# Side-chain edits in a minibinder against a DUF5615 domain-containing protein

The target was a DUF5615 domain-containing protein from unclassified Spirochaetota.

Target sequence: MSLEFLVDENVNFKIISALRKNGYIVLSICESYSGLSDNEVLNLAYKNHQILITEDSDFGELVFSYRSFQAGVIFLRYHFSEIDDIINSLLNVIDKYQDQLYKNFSVITKNKIRIREL

Starting minibinder sequence: NLAALLAELAETQRRIERMEEILERLKRAFRREVREHGDSEEAQRIQRRLTAAFAEFMRLIGEAAEINREIEAILNQ

A model of the two together, with the target as the first chain:
Amino acid sequence: MSLEFLVDENVNFKIISALRKNGYIVLSICESYSGLSDNEVLNLAYKNHQILITEDSDFGELVFSYRSFQAGVIFLRYHFSEIDDIINSLLNVIDKYQDQLYKNFSVITKNKIRIREL
Amino acid sequence: NLAALLAELAETQRRIERMEEILERLKRAFRREVREHGDSEEAQRIQRRLTAAFAEFMRLIGEAAEINREIEAILNQ
């Protein structure tokens, strides 16, 4: 299990905890320790060979606006009542796609997974 | 004062490299611990050290970015 994840501050800790319990390196951005813009966060994930997990749709716009894929992104879209379902979906995606996730923009909902290679 | 900023940037970059080494050692220790013992108390201690080290790494990255902006301001005036 060599995958690493960078999560933004808005990702629910239950998701972070589940990934860590499965042996993944998960590092979280804390507002008190960072003055980085969204683009700087994306570049940081790329330089550190990390997959960014976010619930913020603004990262989707950044990734596609530059046409060059700087880091793999997993965008989670779910209602708070679906948290256990989204965790299961996320773990299944990670198990299935592995290193491919570093070069993909992946959208995960309760019932659907969309993956785009860039 | 450009020379001072360049020297400060070089020092900050060296500290970033050291933090990268520390982070890599902690990541290896975390992966090994979870593989062998699961979500143990030791795994949780290593995770806390990772969190602290990553916070310092991010602080240094921000410092370097600020120094670069100051250098750019001098060069573009």
């Amino acid at each position: 299990m060599s995958l690493e994840f960078l999560v933004d501050e808005n990702v629910n800790f239950k998701i972070i905890s589940a990934l860590r319990k499965n042996g993944y390196i998960v590092l979280s951005i804390c507002e008190s320790y960072s003055g980085l813009s969204d683009n700087e966060v994306l570049n940081l994930a790329y330089k550190n060979h990390q997959i960014l997990i976010t619930e913020d749709s603004d990262f989707g716009e950044l990734v596609f606006s530059y046409r060059s894929f700087q880091a793999g992104v997993i965008f989670l879209r779910y209602h708070f009542s679906e948290i256990d379902d989204i965790i299961n979906s996320l773990l299944n995606v990670i198990d299935k796609y592995q290193d491919q996730l570093y070069k993909n923009f992946s959208v995960i909902t309760k019932n659907k997974i969309r993956i785009r290679e860039l | 004062n450009l020379a001072a900023l360049l020297a400060e940037l070089a020092e900050t970059q060296r500290r970033i490299e050291r933090m990268e080494e520390i982070l890599e050692r902690l990541k290896r220790a975390f992966r090994r611990e979870v593989r062998e013992h699961g979500d143990s108390e030791e795994a949780q201690r290593i995770q806390r050290r990772l969190t602290a080290a990553f916070a310092e790494f991010m602080r240094l990255i921000g410092e370097a970015a600020e120094i670069n902006r100051e250098i750019e301001a001098i060069l573009n005036q």

All structures and binding effects described here were predicted by computation, and none was measured.

## The second helix and the region around target Glu4

The first trial made the edit R59W in the binder's second helix, where Arg59 only grazed target Tyr33. The variant ranked lower than the starting design, which remained the baseline. Trp59 lay against Tyr33, and binder Gln47 gained a hydrogen bond to the backbone of target Val26. Meanwhile, binder Phe30 lost contact with target Arg20, and binder Glu24 no longer sat near the like charge of target Glu4. These mixed changes did not clearly explain the result.

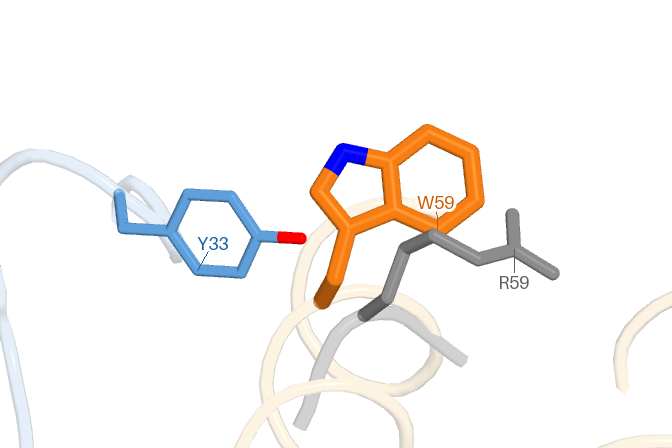
The R59W edit beside target Tyr33, with the old side chain in gray, the new one in orange and the target residue in blue. Dashes in these pictures mark polar contacts in a single prediction; the discussion ignores those that don't recur across predictions.

Leu50, also in the binder's second helix, made marginal contact with Ile25 and Leu27 on a target strand before the edit L50N. The predicted effect was strongly negative, and the edit was dropped. No reliable binding arrangement emerged. A polar amide may have been a poor neighbor for these aliphatic side chains, and asparagine also supports a helix less well than leucine.

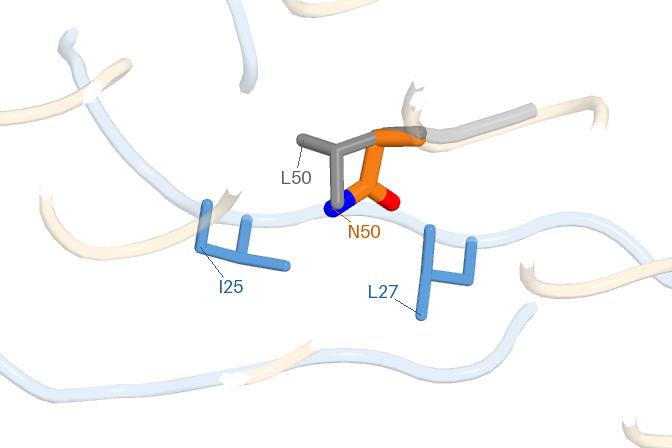
The L50N variant laid onto the earlier design's pose, with target Ile25 and Leu27.

K27E reversed a charge in the binder's first helix, where Lys27 rested against target Glu4 and Ile25 and formed a salt bridge with Glu4. This variant was predicted to bind more weakly than the baseline and was not kept. The binder adopted a different pose, in which Glu27 paired with target Arg114. Repulsion from Glu4 probably discouraged the original arrangement, and the new salt bridge apparently did not compensate.

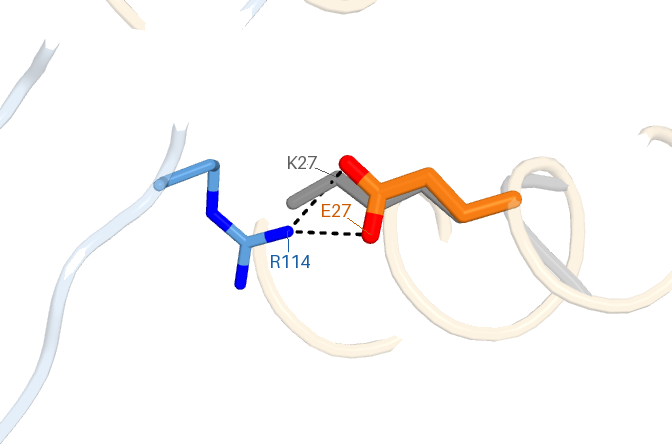
The K27E edit and target Arg114, with the old binder laid onto the new pose.

The next trial, M58K, replaced a methionine of the binder's second helix that lightly brushed target Ile29, Tyr33 and Ser34. The calculation strongly disfavored it, so Met58 stayed. The variant could not be placed on the target with confidence. Lysine is long and flexible like methionine, but its charged tip would likely be costly to shield from water beside Ile29.

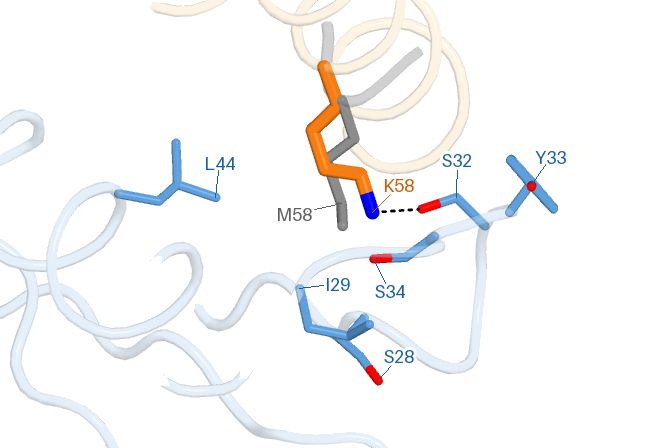
The M58K edit with target Ser28, Ile29, Ser32, Tyr33, Ser34 and Leu44.

R31G+I61A altered both binder helices. Arg31 had formed a salt bridge with target Glu4, hydrogen-bonded to the backbone of target Ser2, and leaned on Ser2 and Ile25, while Ile61 had contacted target Leu36. The pair ranked far lower, leaving the baseline unchanged. The model gave no dependable pose. Removal of either side chain, or loosening of the helix by glycine, could have been responsible, and the trial did not separate these causes.

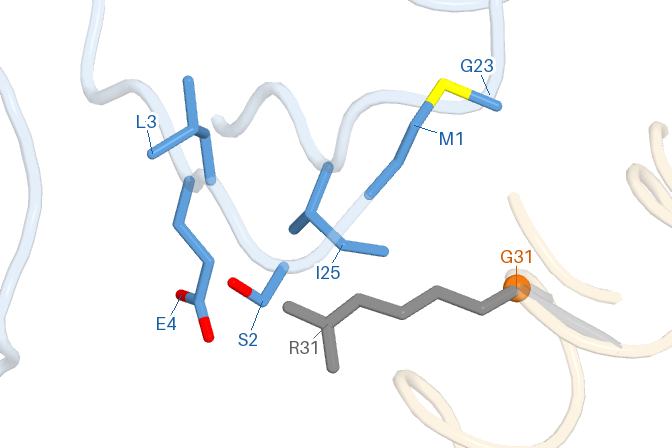
The R31G edit, with the variant laid onto the earlier design's pose, near target residues including Ser2, Glu4 and Ile25.

## Around target Arg20, Ile25 and Leu36

Q47M changed a residue of the binder's second helix that both touched and hydrogen-bonded to target Arg20. The variant was predicted to bind more tightly and became the baseline. Met47 lay against Arg20 and also reached target Ile25, while binder Thr51 now supplied a hydrogen bond to Arg20. Binder Phe30 lost its Arg20 contact, and binder Glu24 was no longer close to target Glu4. Methionine plausibly suited the nonpolar surface formed by Ile25 and the arginine's hydrocarbon stem, with Thr51 taking over the polar role.

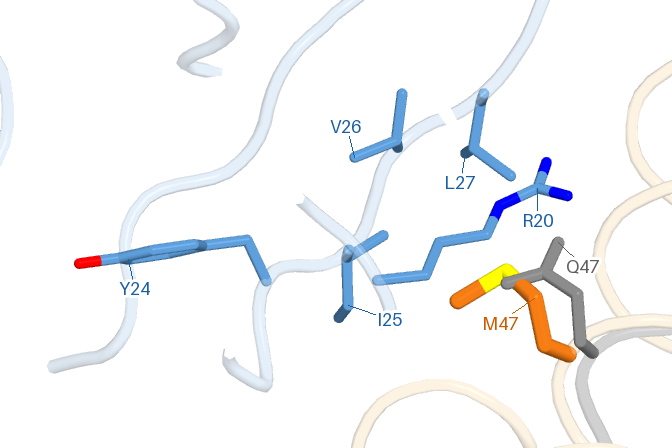
The Q47M edit with target Arg20, Tyr24, Ile25, Val26 and Leu27.

On this baseline, G62F placed an aromatic ring farther along the second helix, where binder Gly62 had scarcely reached target Ser34. The predicted effect was negative, and glycine was retained. Phe62 contacted target Tyr33 and Leu36, and binder Leu50 settled against target Ile25. However, the binder lost the hydrogen bond from Thr51 to target Arg20, along with the packing of Phe54 on target Ser28 and of Ile61 on target Leu36. The bulky ring seemed to make its contacts at the expense of existing ones.

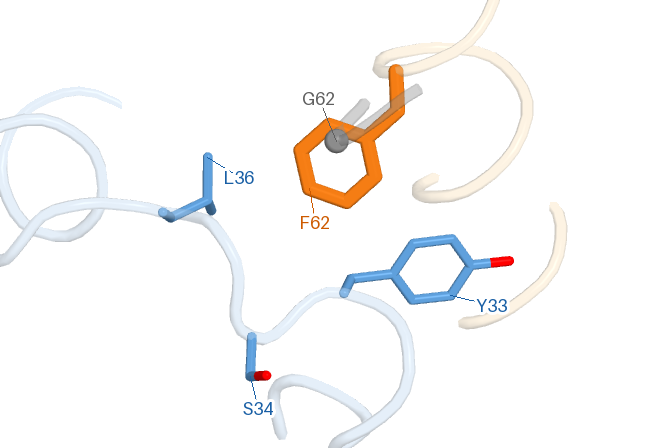
The G62F edit with target Tyr33, Ser34 and Leu36.

In the binder's first helix, Phe30 covered target Gly23 and Ile25, and F30L exchanged it for a smaller aliphatic residue. The variant ranked far below the baseline and was discarded. Its position on the target was uncertain. Because leucine is also nonpolar, the result suggested that reach or shape mattered here, perhaps because a flat ring can lie close to the exposed backbone at a glycine.

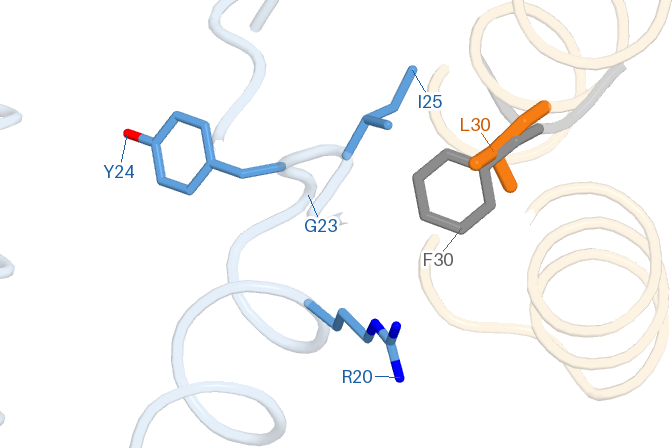
The F30L edit with target Arg20, Gly23, Tyr24 and Ile25.

A65I enlarged binder Ala65, a second-helix residue with no consistent target contact. The calculation disfavored the edit, and it was not carried forward. Both Ile65 and binder Met58 now pressed against target Leu36, but binder Val34 lost contact with target Gly23. Extra packing at one end of the interface may have eased the other end away from the target.

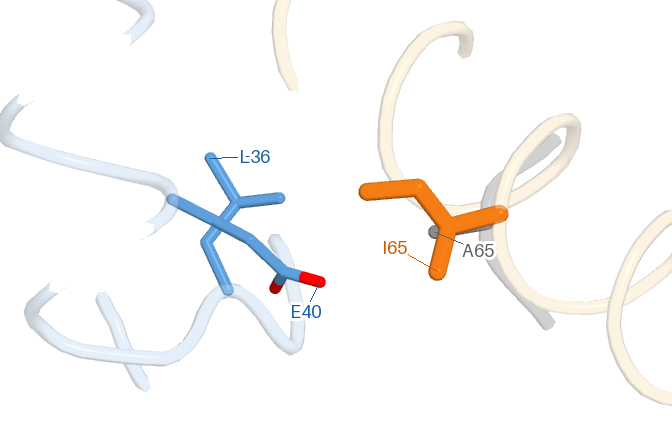
The A65I edit with target Leu36 and Glu40.

M58Q returned to binder Met58, which in the current baseline nestled against target Ile29, Ser34 and Leu44. Much weaker binding was predicted, so the baseline stood. The calculation did not settle on a trustworthy complex. Glutamine is uncharged and close to methionine in size, so this trial and M58K together pointed to polarity, beyond charge alone, as the likely problem beside Ile29 and Leu44.

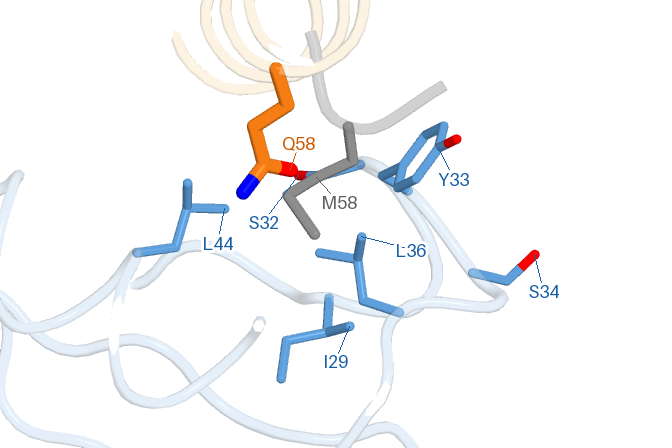
The M58Q edit with target Ile29, Ser32, Tyr33, Ser34, Leu36 and Leu44.

With M47D, an acidic residue replaced the binder methionine lying across target Arg20 and Ile25. The predicted effect was large and negative, and Met47 was kept. Although aspartate could in principle pair with arginine, no well-defined pose was obtained. Shorter than both methionine and the original glutamine, it probably left the nonpolar surface uncovered while bringing a charge near Ile25.

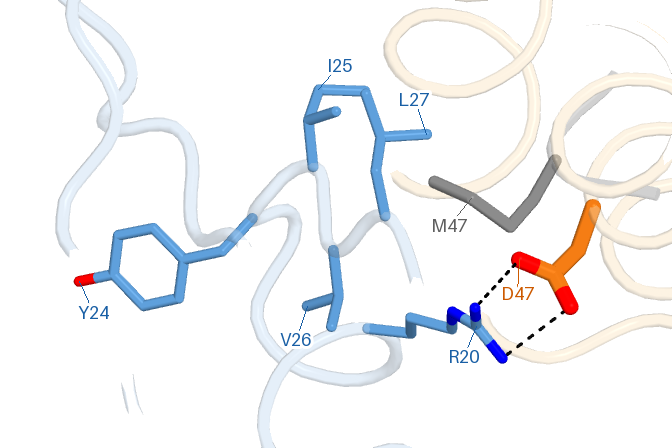
The M47D edit with target Arg20, Tyr24, Ile25, Val26 and Leu27.

## The first helix and the loop at target Tyr33

K27D+A55G combined edits at binder Lys27, which touched target Ile25 and formed a salt bridge with target Glu4, and binder Ala55, which sat against target Tyr33. The calculation heavily disfavored the combination, and neither edit was adopted. New contacts could not be assigned reliably. An acid facing Glu4 was a plausible cause, as with K27E, but glycine could also have destabilized the second helix or removed useful packing.

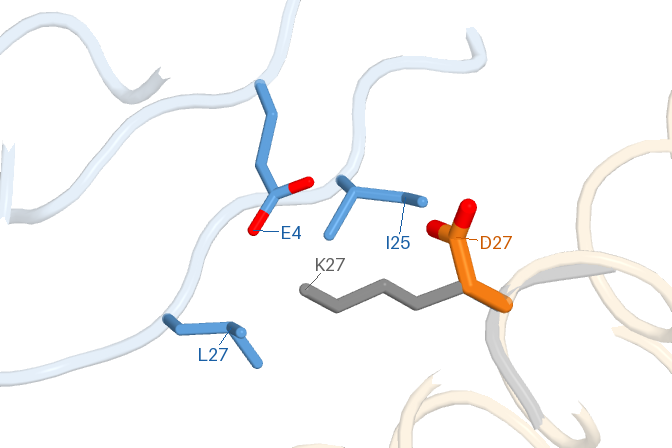
The K27D edit, with the variant laid onto the earlier design's pose, beside target Glu4, Ile25 and Leu27.

A55R then changed binder Ala55 alone, replacing its small contact with target Tyr33 by a long, charged side chain. The variant ranked about level with the baseline, which kept alanine. Arg55 only skimmed Tyr33, and binder Arg31 ceased to pack against target Ser2. Close contact between position 55 and Tyr33 therefore appeared dispensable, at least with a helix-favoring residue in place.

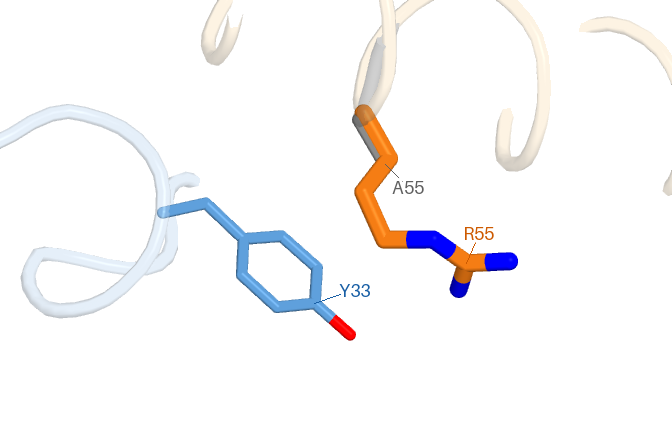
The A55R edit with target Tyr33.

F30Y added a hydroxyl to the binder ring that lay over target Gly23 and Ile25. The predicted effect was roughly neutral, and Phe30 remained in the baseline. Tyr30 kept the contact with Ile25 but not with Gly23. Binder Thr51 also lost its hydrogen bond to target Arg20, and binder Phe54 its contact with target Ser28. Set beside F30L, this tolerance suggested that the aromatic ring was the important feature.

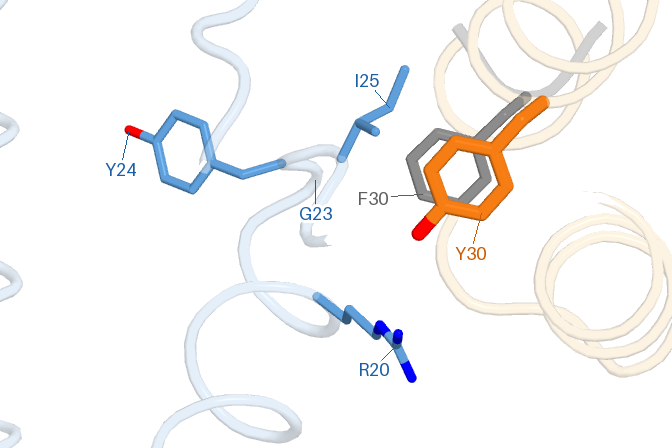
The F30Y edit with target Arg20, Gly23, Tyr24 and Ile25.

## The patches at target Ile29 and Arg20

M58I put a branched side chain in place of binder Met58, the neighbor of target Ile29, Ser34 and Leu44. The calculation favored this edit, and it joined Q47M in the baseline. Ile58 touched the same target residues, so the contacts alone did not explain the gain. Unlike lysine and glutamine, isoleucine kept the site nonpolar, and it may have fitted more snugly or given up less flexibility on binding than methionine.

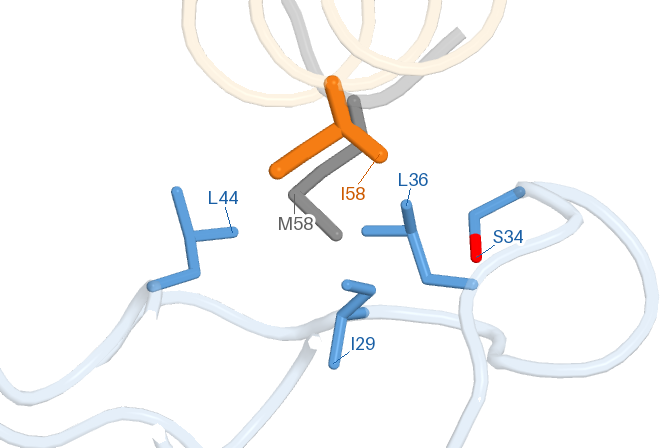
The M58I edit with target Ile29, Ser34, Leu36 and Leu44.

D39Y+T51S changed Asp39, which contacted target Lys21 from the loop between the binder's helices, and binder Thr51, which hydrogen-bonded to target Arg20. The predicted effect was positive, and both edits entered the baseline. Tyr39 rested against Arg20 as well as Lys21, while Ser51 preserved the hydrogen bond. An aromatic ring can lie favorably along long basic side chains, which offered one explanation, but neither edit was tested alone and the gain could be assigned only to the pair.

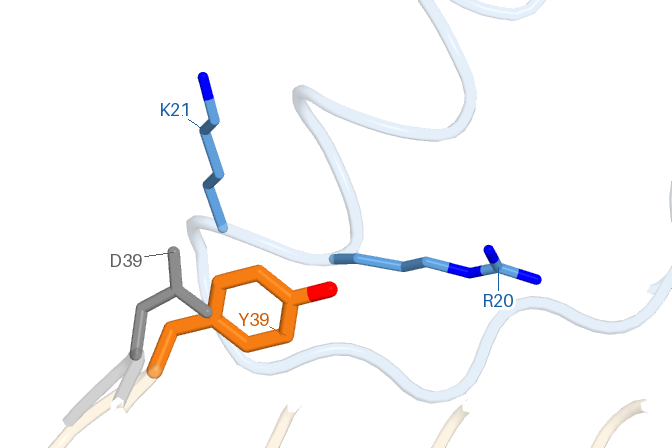
The D39Y edit with target Arg20 and Lys21.

S51N replaced the binder's new serine, a hydrogen-bond partner of target Arg20, with a larger amide. The variant was predicted to bind more weakly, so Ser51 stayed. Asn51 instead hydrogen-bonded to the side chain and backbone of target Ser28. Binder Ile58 gained packing against target Leu44, while binder Phe57 and Ile61 lost their contacts with target Leu44 and Leu36, respectively. Switching partners may have left Arg20 less well satisfied and shifted the second helix.

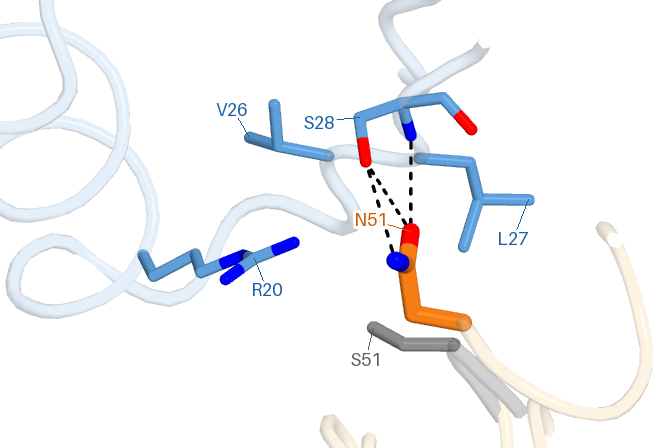
The S51N edit with target Arg20, Val26, Leu27 and Ser28.

## The interface as a whole

The best design carried D39Y+Q47M+T51S+M58I. It ranked far higher than the starting design, and its interface was predicted with confidence.

Final minibinder sequence: NLAALLAELAETQRRIERMEEILERLKRAFRREVREHGYSEEAQRIMRRLSAAFAEFIRLIGEAAEINREIEAILNQ

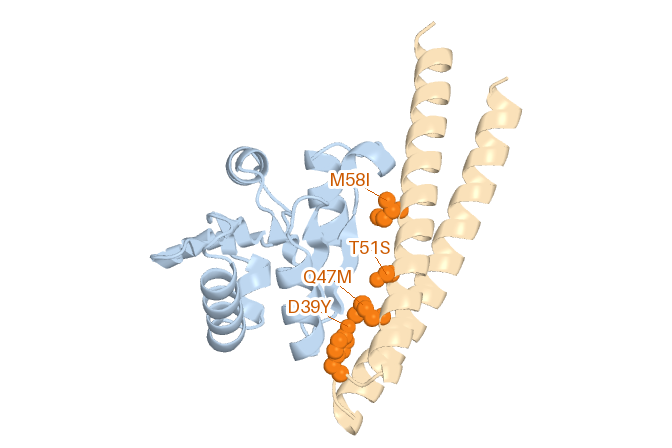
The whole final complex, with the target in pale blue, the binder in pale orange and the side chains that differ from the start as orange spheres.

The predictions favored a largely nonpolar face on the binder's second helix. Methionine was preferred at position 47, against target Arg20 and Ile25; leucine at 50, against target Leu27; and isoleucine at 58, against target Ile29 and Ser34. Binder Phe54 lay on target Leu6, Leu27 and Ser28, and binder Phe57 and Ile61 met target Leu44 and Leu36, respectively, although none of these binder positions was edited alone.

Around that face, the calculation favored an aromatic ring at binder position 30, over target Ile25, and lysine over an acid at 27, opposite target Glu4. Binder Arg31 also paired with Glu4, though its contribution was not isolated. Near target Arg20 and Lys21, the preferred combination was tyrosine at binder position 39 with a small hydrogen-bonding serine at 51.

The predictions argued against asparagine at binder position 50 or 51, aspartate at 47, polar or charged residues at 58, and loss of the ring at 30. They also disfavored the bulkier residues tried at 59, 62 and 65, each of which gained local packing while contacts elsewhere were lost.